Our target was the DUF5405 domain-containing protein from Paenibacillus.

Target sequence: MKVEIEPNLFIESDTHGYQVVKYTGYRFDKKLNRDVETYNVLANFQTVKGCAKWISLSLKVKESTAATLKELVQDVKRIEKYIENKINF

Starting binder sequence: SEEFFEKFVEMLEEVDKEKDEKKQKEKLKKALDFAADYMSPAKKKEIKELAKGQGFLGILAMARRIFNPLAKQYGVSPEIEKRFNEAIFRILQ

Predicted complex (target, then binder):
């Protein structure tokens, strides 16, 4: 399973659960004599729901410019719906 | 004070340990109420009113928004900051 949340940001299944993966570009690999894709695994969870909650709170809400607690909770609701829509089939 | 930050983090660590979703949300609300009691009367009222209409993630976001400015203002230890961030991460598991 590989679900795109945003450009270069994915939820991917692995042997033991799910990963939040951010692709960062390419680098030249001297041994393979070619470019290879680079990425960071940002978090691991047992469920897609855990990945979604982490993305919501630790990436999207953290980037929020909300100045008040009222604006913050409104942004949380908006972000939760945004992420939920990306995951639903 | 540092005692406030220690206890707030301890309460979040107890939220992580709770397996029942309803009890976990109740414990998270209690942690938020504890933090609110250290705020101005106006801010305390605002926090308690806003929390009434929020789901789990909204309350958790509020808790982080309260912790971070206070931790910066009073200069908490790196250990307490690390424990706070780890508790938040584990609660999402």
């Amino acid at each position: 399973m590989k679900v795109e949340i945003e450009p270069n940001l994915f939820i991917e299944s692995d042997t033991h659960g799910y990963q939040v993966v951010k692709y960062t570009g390419y680098r030249f690999d001297k041994k393979l004599n070619r470019d290879v894709e680079t990425y960071n695994v940002l978090a691991n969870f047992q469920t897609v729901k855990g990945c979604a909650k982490w993305i919501s709170l630790s990436l999207k809400v953290k980037e929020s410019t909300a100045a008040t607690l009222k604006e913050l909770v409104q942004d949380v609701k908006r972000i939760e719906k945004y992420i939920e829509n990306k995951i639903n089939f | 004070s540092e005692e406030f930050f220690e206890k707030f983090v301890e309460m979040l660590e107890e939220v992580d340990k709770e397996k029942d979703e309803k009890k976990q949300k109740e414990k998270l609300k209690k942690a938020l109420d504890f933090a609110a009691d250290y705020m101005s009367p106006a801010k305390k009222k605002e926090i308690k009113e806003l929390a009434k209409g929020q789901g789990f993630l909204g309350i958790l976001a509020m808790a982080r928004r309260i912790f971070n400015p206070l931790a910066k203002q009073y200069g908490v230890s790196p250990e307490i900051e690390k424990r706070f961030n780890e508790a938040i991460f584990r609660i999402l598991q």

Every structure and binding outcome that follows came from computation, and none was measured.

## Variant 1: positions 46 and 60

With E46Y+L60A, binding would probably have been severely compromised. Binder Glu46 had only grazed target Leu69 and Lys70, while binder Leu60 had rested on target Leu57. The variant could not be placed reliably, so we could not tell whether added bulk or lost packing mattered more. The starting design remained the incumbent.

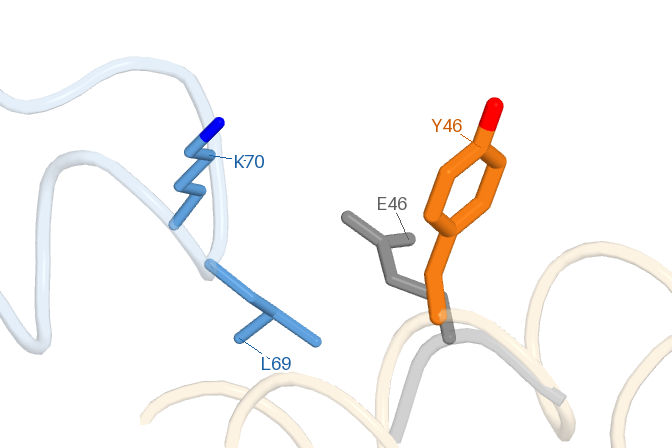
E46Y laid onto the earlier design's pose near target Leu69 and Lys70, with the old side chain gray, the new one orange and target residues blue. Only one of the repeated predictions is pictured each time, with dashes for its possible hydrogen bonds; the text follows the consensus of the predictions, so the two can differ.

## Variant 2: positions 64 and 69

Put simply, R64Q+P69V was predicted to stick about as well as before, and was not kept. Binder Arg64 had packed against target Leu57 and hydrogen-bonded to its backbone, whereas glutamine only brushed it. Binder position 69 made no lasting contact either way. That hydrogen bond looked dispensable.

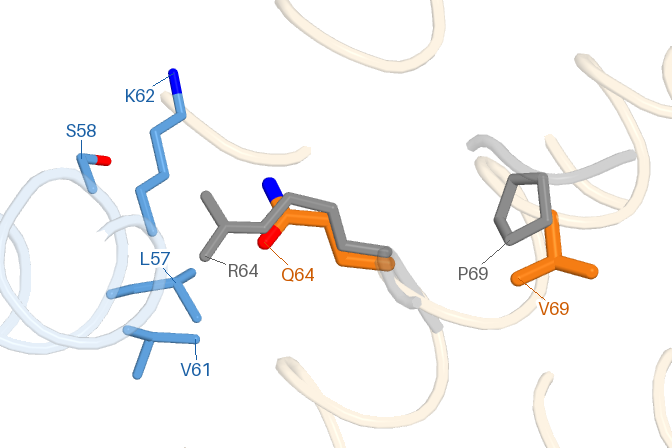
R64Q+P69V with target Leu57, Ser58, Val61 and Lys62.

## Variant 3: positions 43 and 65

Next came K43Y+R65Y, a looser binder than the incumbent in the model. Binder Tyr43 lay against target Leu69, which lysine had hardly reached. Binder Tyr65 kept arginine's packing on target Leu69 and Leu72, but its backbone partner shifted from Ala66 to Ala67. Perhaps a rigid ring suited that backbone less well than flexible arginine, though neither mutation was isolated.

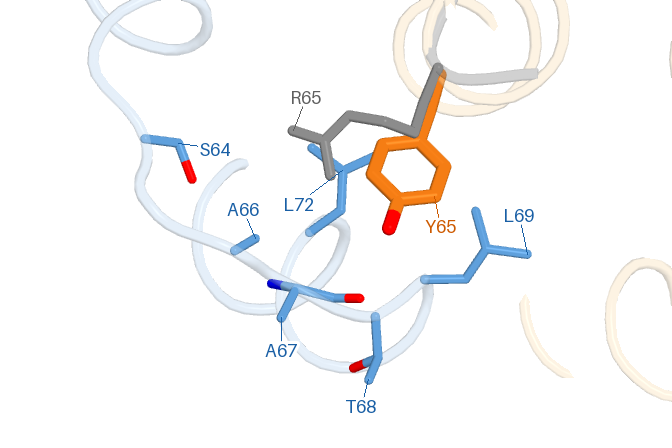
R65Y with target Ala66, Ala67, Leu69 and Leu72.

## Variant 4: positions 64 and 65

R64H+R65H likely made the binder far looser than the incumbent. The binder's arginines had hydrogen-bonded to the backbone of target Leu57 and Ala66, and no credible complex emerged without them. Histidine is shorter and mostly uncharged. Since Arg64 had already proved replaceable, suspicion fell on losing Arg65, although His64 might also have fitted badly.

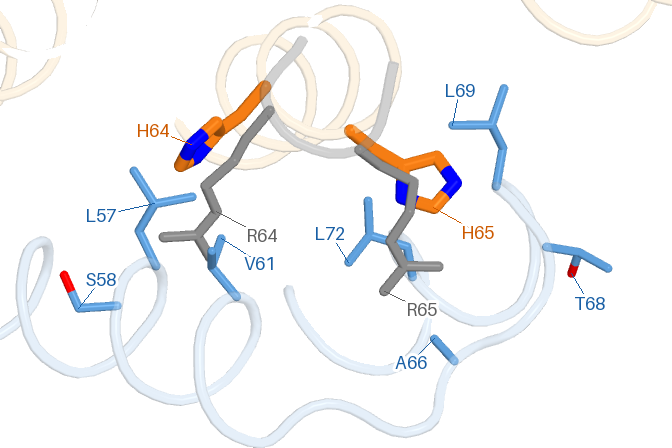
R64H+R65H with target Leu57, Val61, Ala66, Leu69 and Leu72.

## Variant 5: positions 47 and 64

Predicted binding under I47A+R64Q improved, and this became the incumbent. Binder Ala47 scarcely reached target Leu69, where isoleucine had packed. Binder Gln64 lay against target Leu57 without arginine's hydrogen bond. Thinner contacts did not explain a gain. The earlier neutral result with R64Q hinted at I47A, but that mutation was never tested alone.

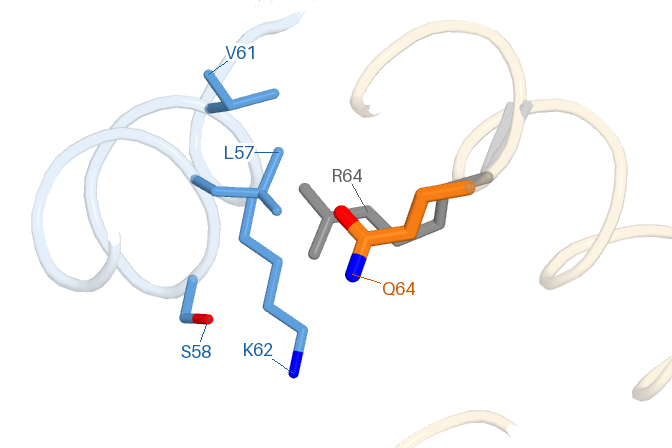
R64Q with target Leu57, Ser58, Val61 and Lys62.

## Variant 6: position 50

With L50A, binding would probably have been about unchanged, so Leu50 stayed. Alanine still met target Leu69 and Lys70, and binder Glu46 gained a hydrogen bond to the backbone of target Leu69. A large side chain seemed optional here.

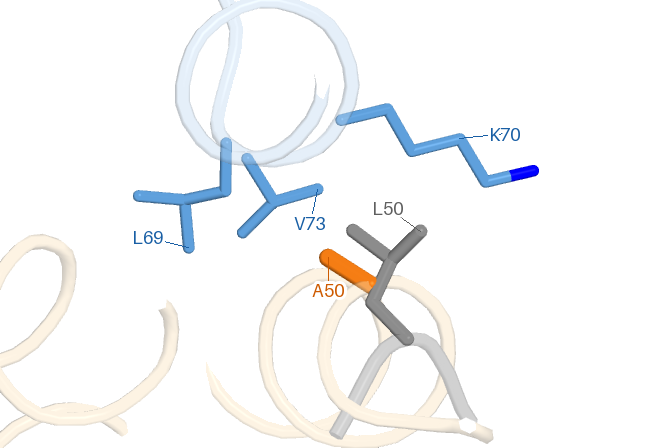
L50A with target Leu69, Lys70 and Val73.

## Variant 7: positions 57 and 93

L57F+Q93K was predicted to make the binder stick far less tightly. Binder Leu57 had sat against target Leu57, Val76 and Glu80, and the binder's terminal Gln93 against target Phe45. With no trustworthy arrangement to inspect, we could not separate the effect of the larger ring from that of the new charge.

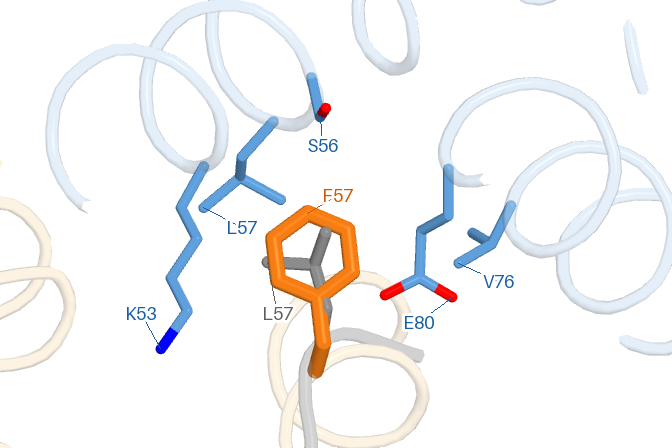
L57F with target Lys53, Ser56, Leu57, Val76 and Glu80.

## Variant 8: position 58

Here the mutation was G58I, and the result was a tighter predicted binder, our new incumbent. Binder Gly58 had left target Val73 and Val76 almost untouched. Isoleucine packed against both and against Lys77, plausibly covering a hydrophobic patch that glycine could not. Elsewhere, binder Gln93 gained a hydrogen bond to the backbone of target Asn44, while binder Gln54 and Leu57 gave up packing on target Val73 and Val76, respectively.

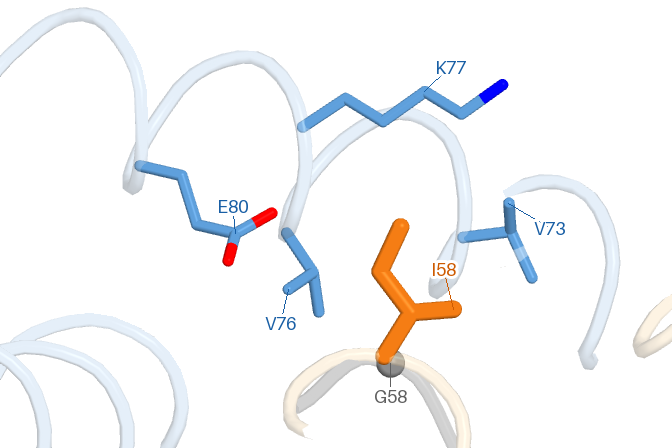
G58I with target Val73, Val76, Lys77 and Glu80.

## Variant 9: positions 54 and 65

Q54H+R65Q likely loosened binding relative to the incumbent. Binder His54 preserved the hydrogen bond to target Lys77 and added packing on Val73. Binder Gln65 still touched target Leu72 but lost arginine's hydrogen bonds to the backbone of Val61 and Ala66. That loss was the plausible cost, despite extra packing from binder Lys43, Glu46 and Leu50.

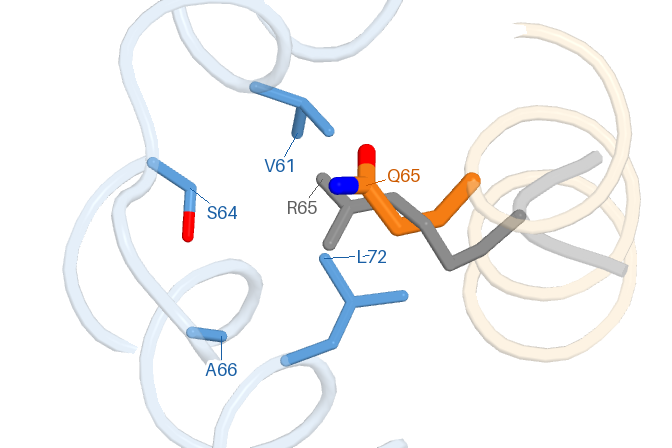
R65Q with target Val61, Ser64, Ala66 and Leu72.

## Variant 10: position 92

Modelled binding under L92W was severely impaired. Binder Leu92, in helix 5, had nestled among target Lys53, Trp54 and Leu57. With tryptophan, the model found no convincing fit. This single mutation suggested a site with room for leucine but not for a bulky double ring.

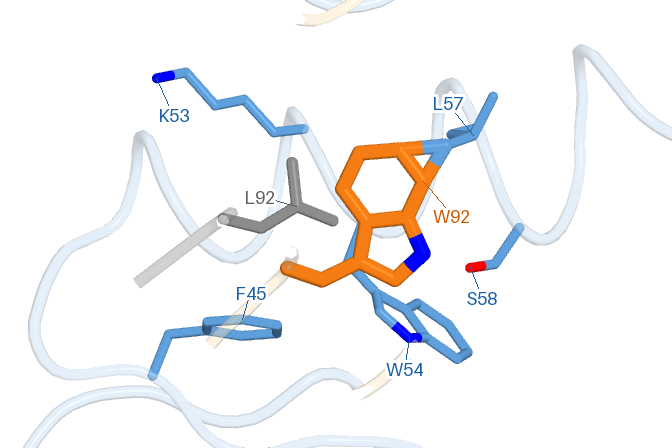
L92W with target Phe45, Lys53, Trp54 and Leu57.

## Variant 11: positions 62 and 65

With M62Q+R65Y, binding would probably have been compromised. Binder Gln62 met target Leu69 and Val73 as methionine had, but offered a polar amide to hydrophobic partners. Binder Tyr65 hydrogen-bonded to the backbone of target Ala66 and Thr68 instead of Val61 and Ala66, and packed more widely. Either mutation could have been responsible.

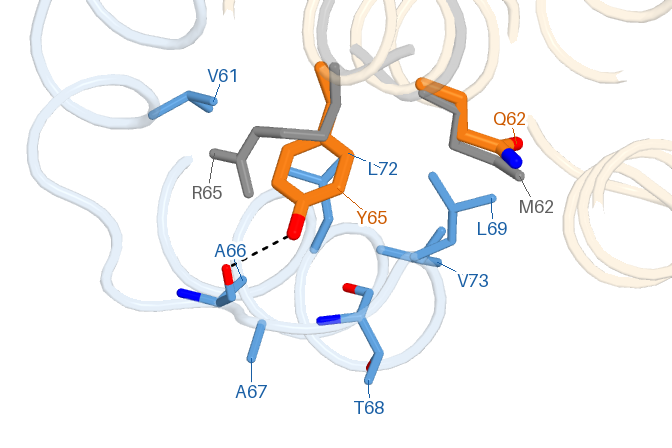
M62Q+R65Y with target Val61, Ala66, Thr68, Leu69, Leu72 and Val73.

## Variant 12: positions 57 and 68

L57F+N68D was predicted to stick more tightly, and took over as the incumbent. Binder Phe57 kept leucine's contacts with target Leu57 and Glu80 and extended to Lys53, Ser56 and Val76. Binder Asp68 formed a salt bridge with target Lys62, where asparagine had made no steady contact.

Nearby, binder Ala61 settled against target Val76, and binder Gln64 and Arg65 gained hydrogen bonds to the backbone of target Leu57 and Ser64, respectively. Both mutations made chemical sense, and neither could claim sole credit. Notice that L57F had fared badly alongside Q93K. That now implicated Lys93, although Ile58 had also arrived in between.

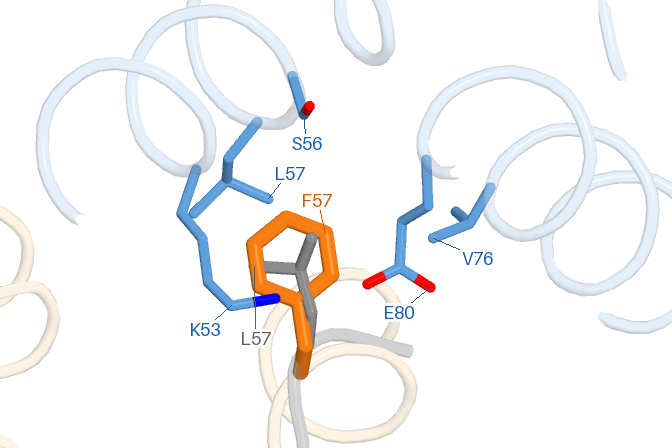
L57F with target Lys53, Ser56, Leu57, Val76 and Glu80.

## Variant 13: position 43

Then came K43M, computed to bind about as tightly as the incumbent, and not retained. Methionine packed against target Leu69, which binder Lys43 had only skimmed. Extra hydrophobic contact here apparently bought little.

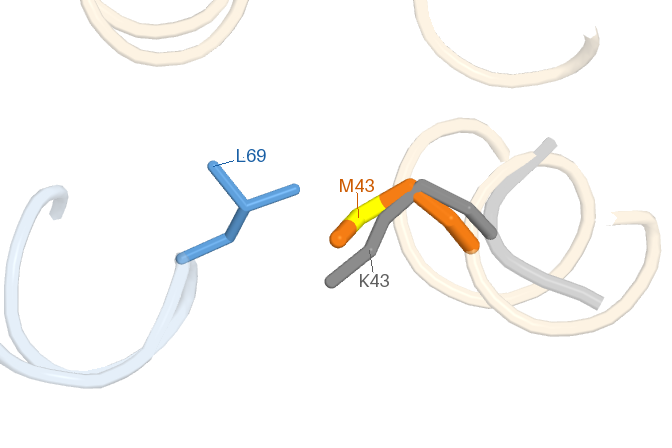
K43M with target Leu69.

## Variant 14: positions 61 and 93

A61D+Q93L likely made the binder far looser. Binder Ala61 had sat against target Val76, and binder Gln93 had packed on target Phe45 and hydrogen-bonded to the backbone of Asn44. No dependable complex was obtained. Aspartate may have buried a charge against valine, and leucine lacked glutamine's polar amide, so both were suspects.

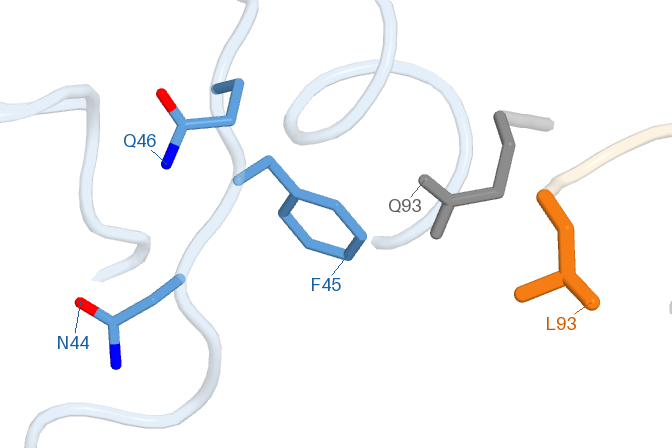
Q93L with target Asn44, Phe45 and Gln46.

## Variant 15: position 62

Predicted binding under M62I was impaired. Isoleucine still contacted target Leu69 and Val73, but binder Ile58 lost its packing on target Lys77. Being hydrophobic was evidently not enough. Methionine's flexible, unbranched chain may have fitted where a branched one disturbed its neighbours.

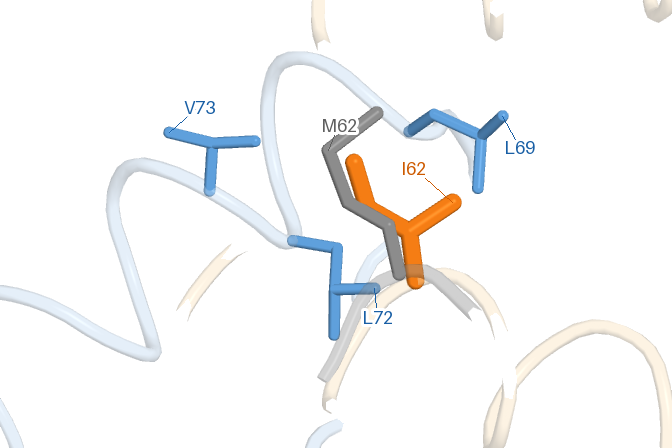
M62I with target Leu69, Leu72 and Val73.

## Variant 16: positions 37 and 83

With D37N+R83K, binding would probably have been essentially untouched, and the incumbent stood. These binder positions, in helices 2 and 5, had no sustained contact with the target before or after, which fitted the result.

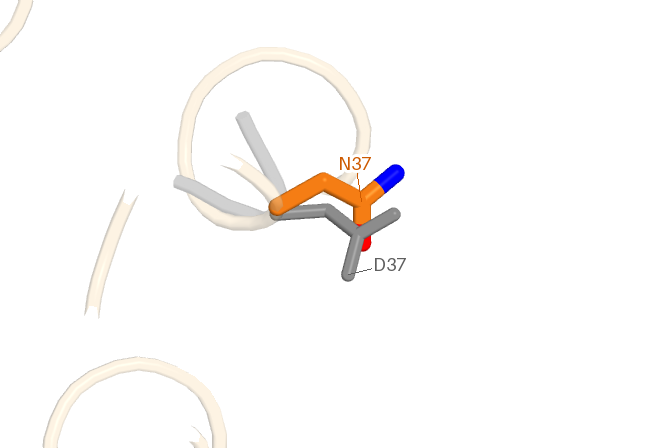
D37N, with no target residue close enough to be drawn.

## Variant 17: positions 55 and 62

G55D+M62I was predicted to stick less tightly. In a binder loop, Gly55 had stayed clear of the target, whereas aspartate brought negative charge near target Glu80. Binder Ile62 again met target Leu69 and Val73, and binder Phe89 lost its packing on target Trp54. Since M62I alone had been unfavorable, any added cost from repulsion remained uncertain.

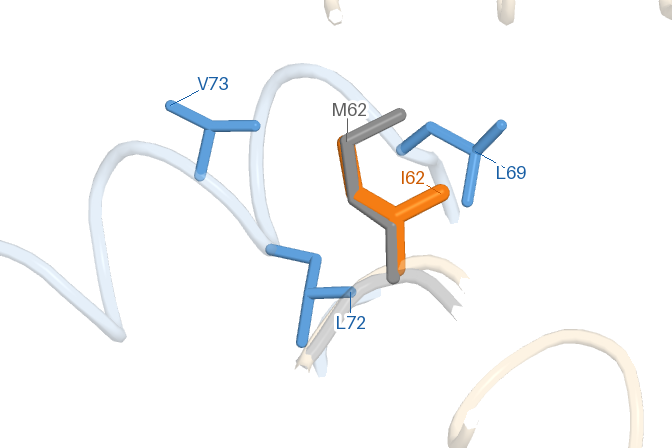
M62I with target Leu69, Leu72 and Val73.

## Variant 18: positions 83 and 89

For R83K+F89K, the model gave a binder about as tight as the incumbent, which stayed. Binder position 83 remained out of contact. Binder Phe89 had touched target Ala43, Phe45 and Trp54, while lysine kept only Trp54. Its long aliphatic stem may have been an adequate substitute against that ring.

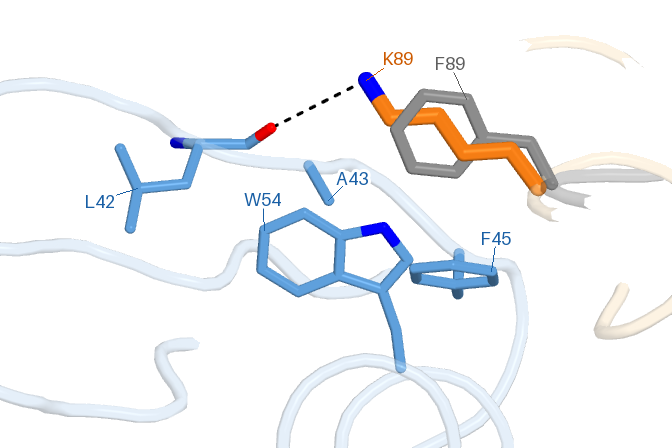
F89K with target Leu42, Ala43, Phe45 and Trp54.

## Variant 19: positions 54 and 88

Q54R+I88F likely made the binder looser, and was not kept. Binder Gln54 had lightly touched target Val73 and Lys77, and arginine put positive charge beside that lysine. Binder Phe88 packed on target Leu57, which isoleucine had barely reached, while binder Gln64 lost both its packing and its hydrogen bond there. Repulsion, crowding or both could have been at work.

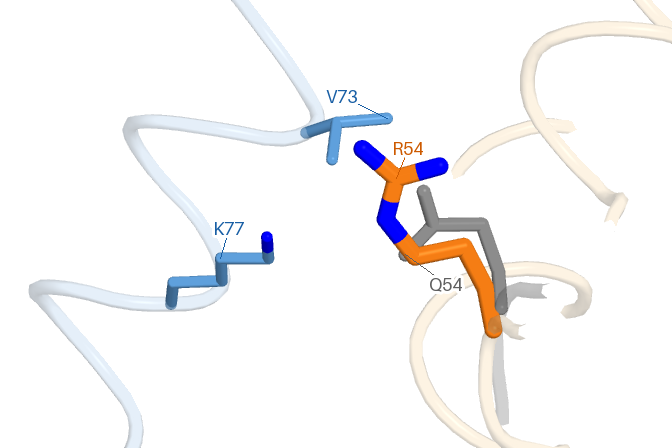
Q54R with target Val73 and Lys77.

## The best design and its interface

The best design was variant 12, carrying I47A+L57F+G58I+R64Q+N68D. It was predicted to bind far better than the start, with a confidently modelled interface.

Final binder sequence: SEEFFEKFVEMLEEVDKEKDEKKQKEKLKKALDFAADYMSPAKKKEAKELAKGQGFFIILAMAQRIFDPLAKQYGVSPEIEKRFNEAIFRILQ

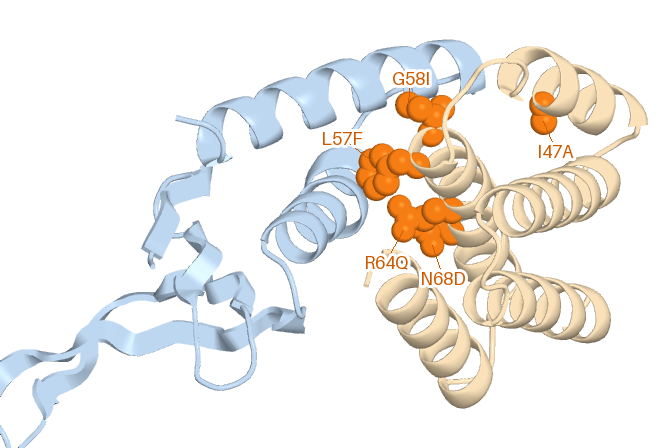
The whole final complex, with the target pale blue, the binder pale orange and side chains that differ from the start as orange spheres.

So what did this target want? The predictions favored hydrophobic coverage of its helical face, chiefly from binder helix 4. That meant isoleucine at binder position 58 over target Val73, Val76 and Lys77, and flexible methionine at 62 against target Leu69 and Val73. The best design also set binder Phe57 and Leu60 against target Leu57, and small Ala61 against target Val76. In helix 5, leucine at 92 suited the site formed by target Lys53, Trp54 and Leu57.

Around this core, the predictions favored binder Arg65 reaching the backbone of target Val61, Ser64 and Ala66, Asp68 pairing with target Lys62, and Gln93 beside target Asn44 and Phe45. Every replacement of Arg65 or Gln93 fared worse, though always alongside another mutation. Glutamine served at binder position 64 and alanine at 47, while 43, 50 and 89 tolerated the changes seen in the neutral variants.

The clearest things to avoid were tryptophan at binder position 92 and isoleucine at 62. More tentatively, the predictions argued against charge at 61, a polar side chain at 62, and like charges facing target Lys77 or Glu80.